# Nanobody recognition of a sigma-70 region 2 domain

The target is an RNA polymerase sigma-70 region 2 domain-containing protein.

Target sequence: MPDPALTQRFETLWRMESPVLIARLARLLGGDVGRAEELAQDTWLAALERWPEQGIPDNPGAWLMTTARNRAIDVLRQHQRVAQQHAQRWKMTWVTICCG

Starting nanobody, numbered sequentially along the chain: QVQLVESGGGLVQAGGSLRLSCAASGSTDGISIIGWYRQAPGKQRDFLAVITKGGLALYADSVKGRFTISRDNAKNTAYLQMNSLKVEDTAVYYCAAFEKGEGRWGYWGQGTQVTVSS

In silico complex, binder last:
């Protein structure tokens, strides 16, 4: 059973970190806010997957940004092969999670 | 691969309750997070809730206190208990699965209609 303090910590961290993360990713992606929100959500889900077992990093914002940048690079490499298909499939899903 | 099937939708009066199920089949060992979204006509898809394999659950503010997500890992099924339903909860409800190591929602269900009448 998850610790209620952990749940509150995750909620607080996302509220604090997501606007800066999304803004930085949007700049990296040439102003594509929708894609930035998509990557930010992916990164947050990765944190929810890993941090309960491995512990929250000393600098969660830095972890989130590094992880998101690495995923952006992987997406751009895959873009050379099937980019349009992946981007369109996820556009409708991501906008909501960043704003609650 | 993984298939997700939602069930439990239907017509319900305002103030009522429904329990949605999301049954996963196929190569389910890699599913780490299950989530619920909804989409009303003419609107963007809204996040509702997520639950990890370990039971950590997070909710959108709009449904906190009214909706409860749970999962049965042995059955590879997640549930969304929806109480105190309102007309504005009318939507198609979708479940999604996040695959370990993939870093994205890899699987989506077809959706189940929930209609709340006054």
């Amino acid at each position: 059973m998850p610790d209620p303090a952990l749940t509150q910590r995750f909620e607080t961290l996302w509220r604090m970190e997501s606007p800066v993360l999304i803004a930085r990713l949007a700049r990296l992606l040439g102003g594509d806010v929708g894609r930035a929100e998509e990557l930010a959500q992916d990164t947050w889900l990765a944190a929810l997957e890993r941090w309960p077992e491995q512990g929250i990093p000393d600098n969660p914002g830095a972890w989130l940004m590094t992880t998101a940048r690495n995923r952006a690079i992987d997406v751009l490499r895959q873009h050379q092969r099937v980019a349009q298909q992946h981007a369109q499939r996820w556009k409708m899903t991501w906008v909501t999670i960043c704003c609650g | 691969q993984v298939q997700l099937v939602e069930s439990g939708g239907g017509l319900v009066q305002a103030g009522g309750s429904l329990r949605l199920s999301c049954a996963a089949s196929g190569s389910t060992d890699g599913i780490s997070i299950i989530g619920w979204y909804r989409q009303a006509p003419g609107k963007q898809r809204d996040f509702l809730a997520v639950i990890t394999k370990g039971g950590l659950a997070l909710y959108a503010d709009s449904v906190k206190g009214r909706f409860t997500i749970s999962r049965d890992n042995a059955k590879n099924t997640a549930y969304l208990q929806m109480n105190s339903l309102k007309v504005e909860d009318t939507a198609v409800y979708y479940c999604a699965a996040f695959e370990k190591g993939e870093g994205r929602w890899g699987y989506w269900g077809q959706g189940t209609q929930v209609t709340v009448s006054s």

All structures and binding outcomes here are computational estimates, and none has been measured.

## 1. T52I+G55P

If the binder takes on T52I+G55P, its engagement with the target will likely be impaired. In CDR2, Ile52 meets target Leu48 as threonine did. Pro55 reaches target Leu6 and forms a backbone hydrogen bond with Asp3, whereas glycine only grazed Pro2. The binder repositions, and the added contacts do not explain the loss. The starting design remains the current lead.

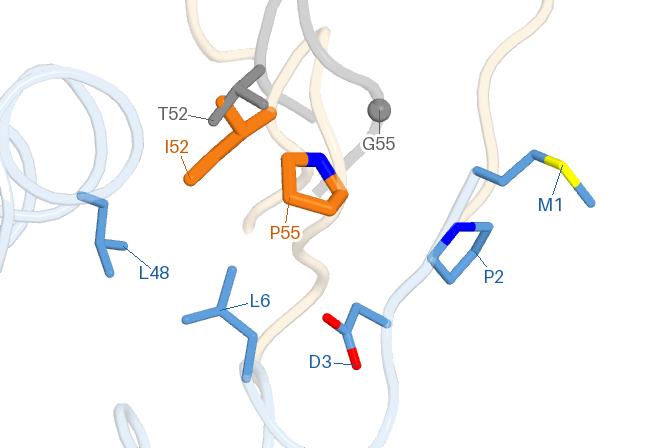
T52I+G55P near target Pro2, Asp3, Leu6 and Leu48, with old side chains gray, new ones orange and target residues blue. Each close-up shows one of several predicted models, with close polar atoms joined by dashes; the text follows the consensus of the predictions, so the two can differ.

## 2. G55V+F98I

The G55V+F98I mutant is predicted to do essentially nothing to binding. Val55 only brushes target Met1 and Pro2. In CDR3, Ile98 keeps phenylalanine's contact with target Leu45 but loses Ala46, and binder Ile33 leaves Leu45 as the complex adjusts. An aromatic ring at 98 seems dispensable, but neither substitution is kept.

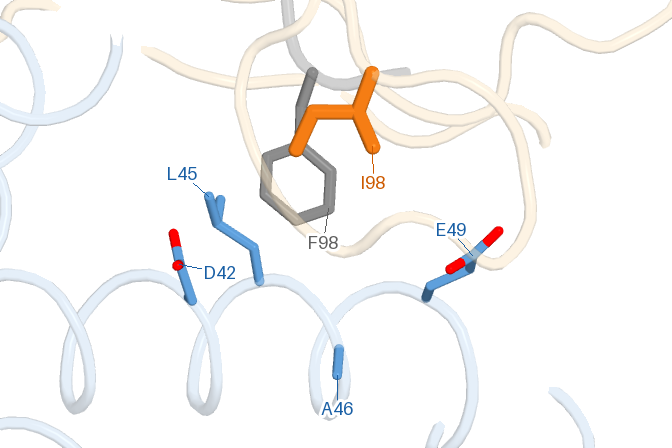
F98I beside target Leu45, Ala46 and Glu49.

## 3. V50D+L58D

The binder bearing V50D+L58D is expected to engage the target far less tightly than the current lead, and no reliable complex emerges. In CDR2, Val50 lay at the edge of target Leu45 and Leu48, while Leu58 rested against Glu11 and Leu48. Carboxylates here would probably be costly to bury, and Asp58 could also repel Glu11.

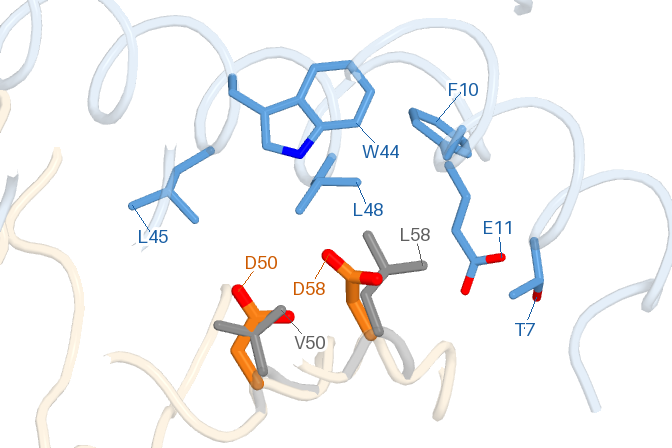
V50D+L58D laid onto the earlier pose, near target Glu11, Leu45 and Leu48.

## 4. S32V+G55A

The predicted effect of S32V+G55A is improved engagement, and this mutant becomes the current lead. In CDR1, Val32 gives up serine's hydrogen bond to target Glu49 and scarcely reaches that residue. Ala55 settles against target Pro2, while binder Thr52 slips off Leu48. The small nonpolar contact with Pro2 may outweigh these losses, although the substitutions cannot be credited separately.

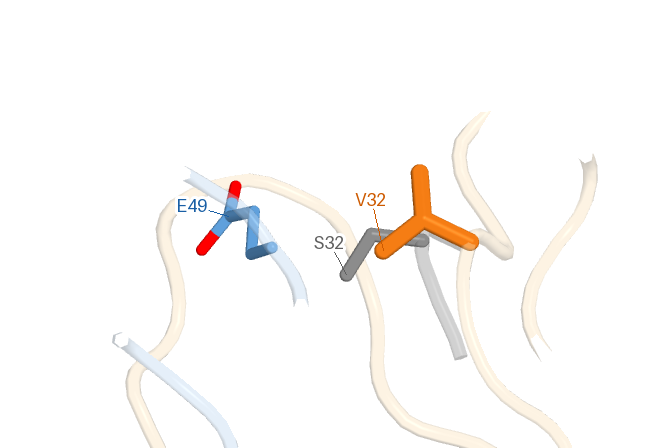
S32V beside target Glu49.

## 5. V32Q+G103Y

In modelled binding, V32Q+G103Y outperforms the current lead and replaces it. The longer Gln32 restores contact with target Glu49. In CDR3, Gly103 only skimmed target Asp42 and Arg71, but tyrosine spreads across Ala46, Arg50, Thr67 and Arg71. The binder resettles, Leu56 reaches target Leu6, and the backbones of Gly101 and Glu102 hydrogen-bond to target Arg50. The ring plausibly fills vacant space and steadies the loop, though Gln32 may contribute.

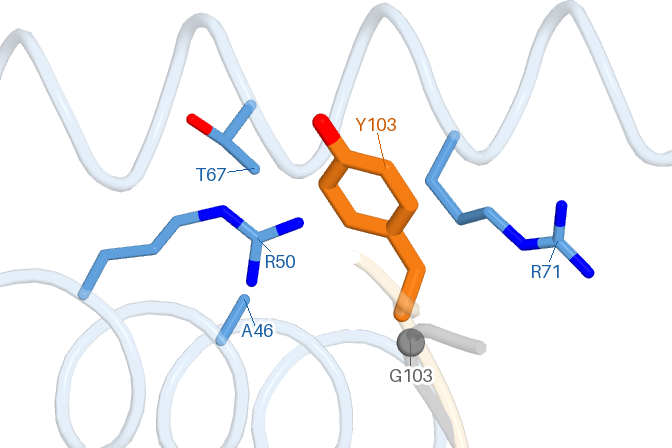
G103Y among target Ala46, Arg50, Thr67 and Arg71.

## 6. L58I+W105F

With L58I+W105F, engagement will likely be impaired. Binder Leu58 now touches target Phe10 as well as Glu11 and Leu48; isoleucine loses Phe10, and neighboring binder Leu56 loses Leu6. In CDR3, Phe105 meets target Leu45 as tryptophan did. Branching closer to the backbone may fit poorly at 58, but the smaller ring at 105 could also matter.

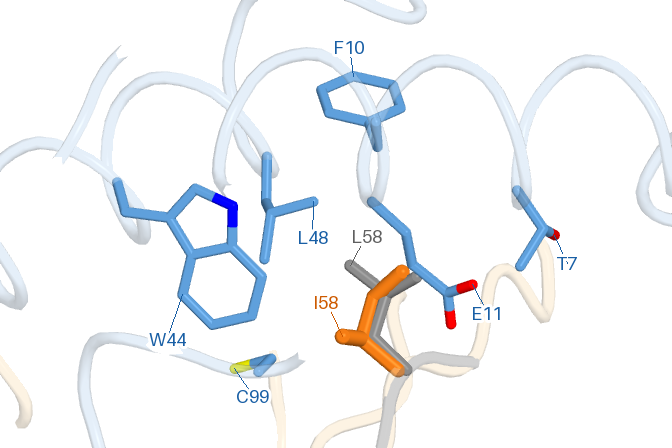
L58I near target Phe10, Glu11 and Leu48, with the old binder laid onto the new pose.

## 7. L56N+F98L

Relative to the current lead, L56N+F98L sharply reduces predicted binding, leaving no dependable model of the complex. Binder Leu56 covered target Leu6 and Phe10, and Phe98 met Leu45 and Glu49. Since an aliphatic residue at 98 was tolerated earlier, the likelier problem is asparagine's polar amide facing a hydrophobic patch.

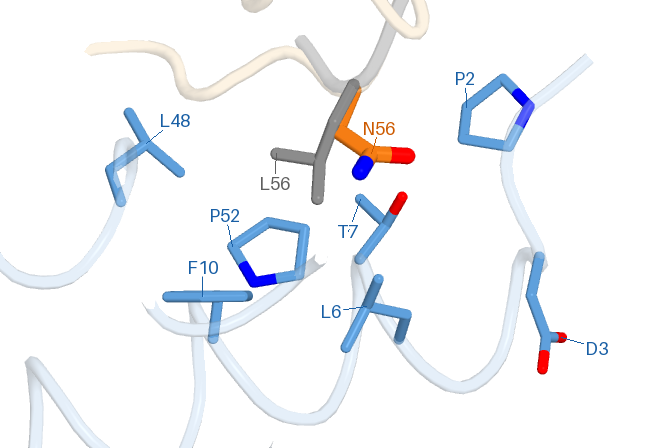
L56N laid onto the earlier pose, near target Leu6, Phe10 and Pro52.

## 8. G101R+Y103I

The binder bearing G101R+Y103I is predicted to hold the target much less tightly. Its Gly101 made backbone hydrogen bonds to target Glu49 and Arg50, whereas arginine finds no stable partner. Ile103 touches target Asp42 and Arg71 but abandons Ala46, Arg50 and Thr67. The binder moves, and its Glu102 releases Arg50. Losing either glycine's flexibility or tyrosine's breadth could unseat CDR3.

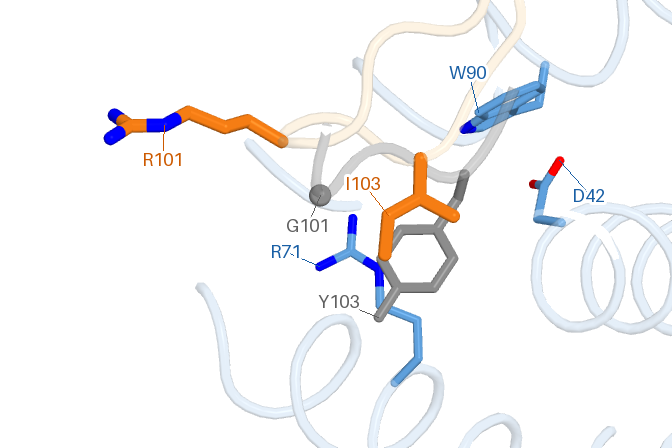
G101R+Y103I with target Asp42, Arg71 and Trp90, the old binder laid onto the new pose.

## 9. L58I+Y103A

The computed effect of L58I+Y103A is a large drop in engagement. Ile58 again misses target Phe10, and Ala103 retains only Arg71 of tyrosine's partners. Binder Ile33 also draws away from target Leu48 and Glu49. The decline exceeds that of L58I+W105F, suggesting that the tyrosine ring is hard to spare.

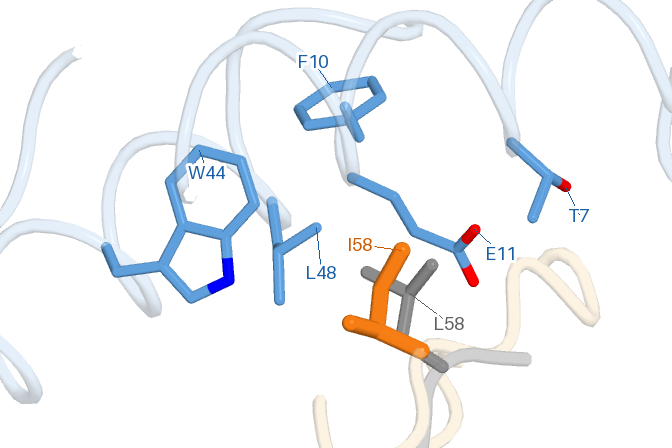
L58I near target Phe10, Glu11 and Leu48.

## 10. A55G+Y103G

In predicted binding, A55G+Y103G falls far short of the current lead. Gly55 loosens the contact with target Pro2, and Gly103 offers just a backbone hydrogen bond to Arg71. Binder Gln32 leaves target Glu49, and the CDR3 backbone releases Arg50. Gln32 is still present, so it appears unable to sustain the earlier gains alone.

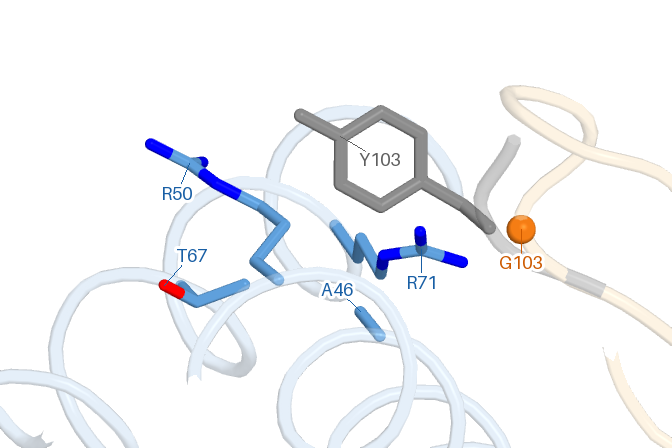
Y103G among target Ala46, Arg50, Thr67 and Arg71.

## 11. I33L+L56I

If the binder takes on I33L+L56I, engagement will likely be severely impaired. In CDR1, Leu33 touches target Leu45, Leu48 and Glu49, just as isoleucine did. Ile56 keeps target Leu6 and Phe10 and adds Pro52. These contacts do not account for the decline.

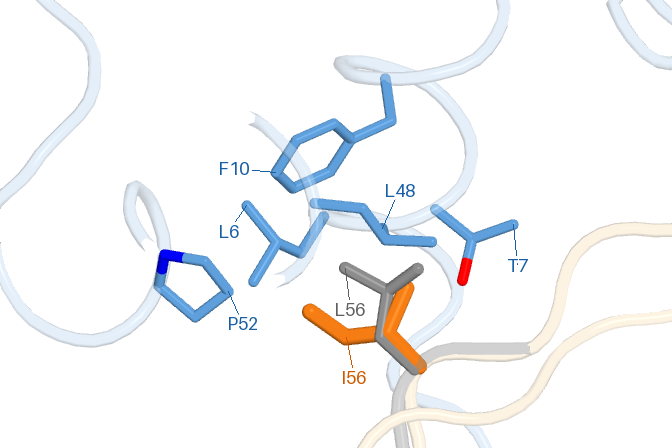
L56I near target Leu6, Phe10 and Pro52, with the old binder laid onto the new pose.

## 12. T52Y+R104N

The T52Y+R104N mutant greatly reduces predicted binding and yields no credible complex. Binder Thr52 lay just beside target Leu48, where tyrosine may be too bulky. In CDR3, Arg104 formed a salt bridge with target Asp42, albeit near the like-charged Arg71, and asparagine cannot replace that pairing. Either change could be responsible.

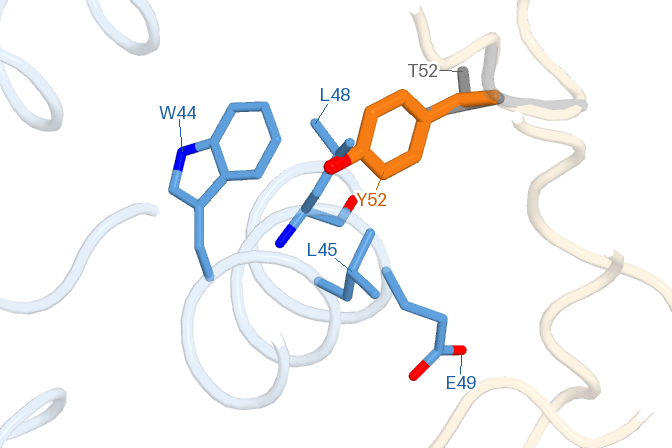
T52Y laid onto the earlier pose, near target Trp44, Leu45, Leu48 and Glu49.

## 13. L56I+F98S

The binder bearing L56I+F98S is expected to engage the target more tightly, and it becomes the current lead. Ile56 again adds target Pro52 to Leu6 and Phe10. Ser98 gives up Glu49 and hardly reaches Leu45. Binder Lys100 and Tyr103 now meet target Glu49, and framework Phe47 gains target Trp14, although the backbone bonds to Arg50 disappear.

Removing the ring at 98 may let its neighbors settle closer. The contrast with I33L+L56I suggests that Leu33 is harmful, that Ser98 is helpful, or both.

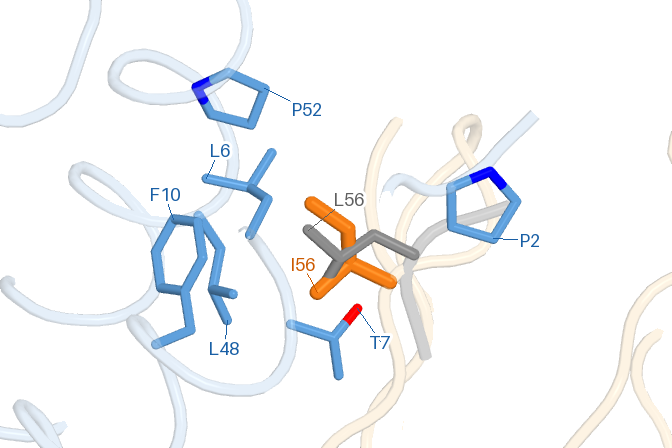
L56I among target Leu6, Phe10, Leu48 and Pro52.

## 14. L58Y+Y59D

The predicted effect of L58Y+Y59D is much weaker engagement, with no trustworthy bound arrangement. Binder Leu58 nestled among target Phe10, Glu11, Trp14 and Leu48, a site that tyrosine may overfill. Its neighbor Tyr59 hydrogen-bonded to target Arg15 through the backbone. Aspartate could in principle keep that bond, but might disturb the local structure.

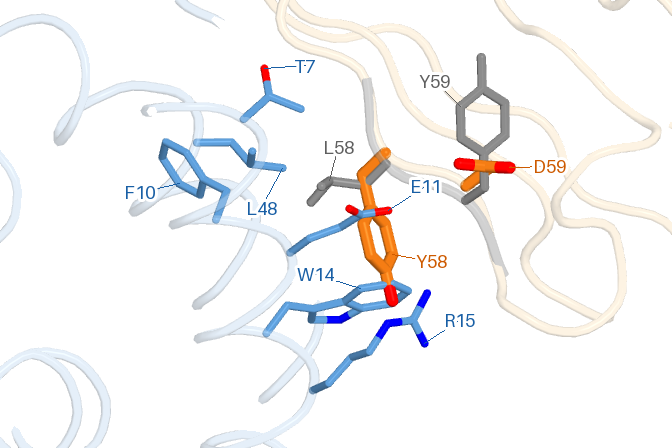
L58Y+Y59D laid onto the earlier pose, near target Phe10, Glu11, Trp14 and Arg15.

## 15. L58F+Y103G

In modelled binding, L58F+Y103G badly underperforms the current lead. Phe58 gains target Thr7 and Trp44 but loses Trp14. As the binder shifts, its Phe47 also leaves Trp14 and its Ile56 leaves Phe10. Gly103 trades tyrosine's contacts with target Ala46, Glu49 and Arg50 for a backbone bond to Arg71. The ring at 58 may displace its neighbors, though losing Tyr103 could explain much of the decline.

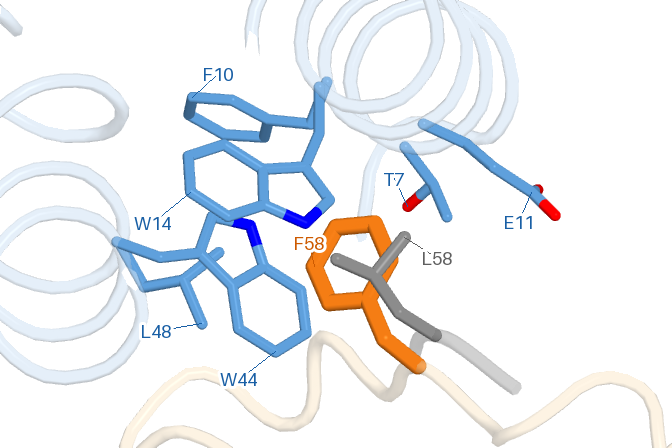
L58F among target Thr7, Phe10, Trp14, Trp44 and Leu48.

## 16. A55T+I56Y

With A55T+I56Y, engagement will likely be greatly impaired. Neither new residue holds a consistent contact, so target Pro2, Leu6, Phe10 and Pro52 lose these CDR2 partners. The binder moves, and framework Tyr37 loses its hydrogen bond to target Gln41. The larger, more polar pair probably cannot fit this nonpolar surface.

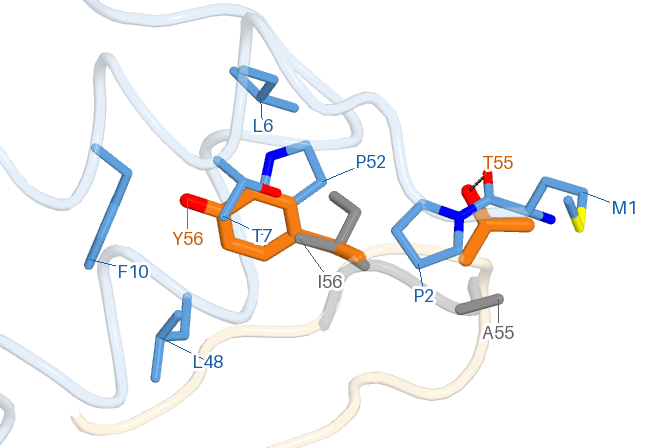
A55T+I56Y near target Pro2, Leu6, Phe10 and Pro52, with the old binder laid onto the new pose.

## What the target favors

The best design is mutant 13, which carries S32Q+G55A+L56I+F98S+G103Y. It has a confidently modelled interface and is predicted to bind far better than the starting nanobody.

Final sequence: QVQLVESGGGLVQAGGSLRLSCAASGSTDGIQIIGWYRQAPGKQRDFLAVITKGAIALYADSVKGRFTISRDNAKNTAYLQMNSLKVEDTAVYYCAASEKGEYRWGYWGQGTQVTVSS

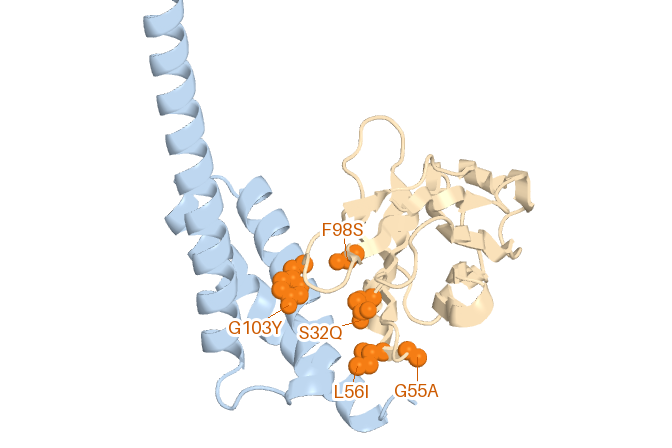
The final complex, with the target pale blue, the binder pale orange and side chains that differ from the start shown as orange spheres.

Because substitutions come in pairs, preferences at single positions are inferences. The predictions favor compact nonpolar CDR2 side chains against the largely helical target surface: Ala55 on Pro2, Ile56 on Leu6, Phe10 and Pro52, and Leu58 among Phe10, Glu11, Trp14 and Leu48. Binder Ile33, Thr52 and Trp105 cover target Leu45 and Leu48, while Phe47 meets Trp14.

In CDR3, they favor tyrosine at 103 across target Ala46, Glu49 and Arg50, with Gly101 bonding to Glu49 through its backbone. Position 98 can be small. The modelled interface also retains salt bridges from binder Asp61 to target Arg15 and from binder Lys64 to target Glu11, along with the hydrogen bond from Tyr37 to Gln41.

The predictions discourage acidic residues at 50 and 58, a polar amide at 56, aromatic rings at 52, 56 or 58, and anything smaller than tyrosine at 103. Even exchanging leucine and isoleucine calls for care, since both mutants with Ile58 and the one with Leu33 are predicted to bind less well.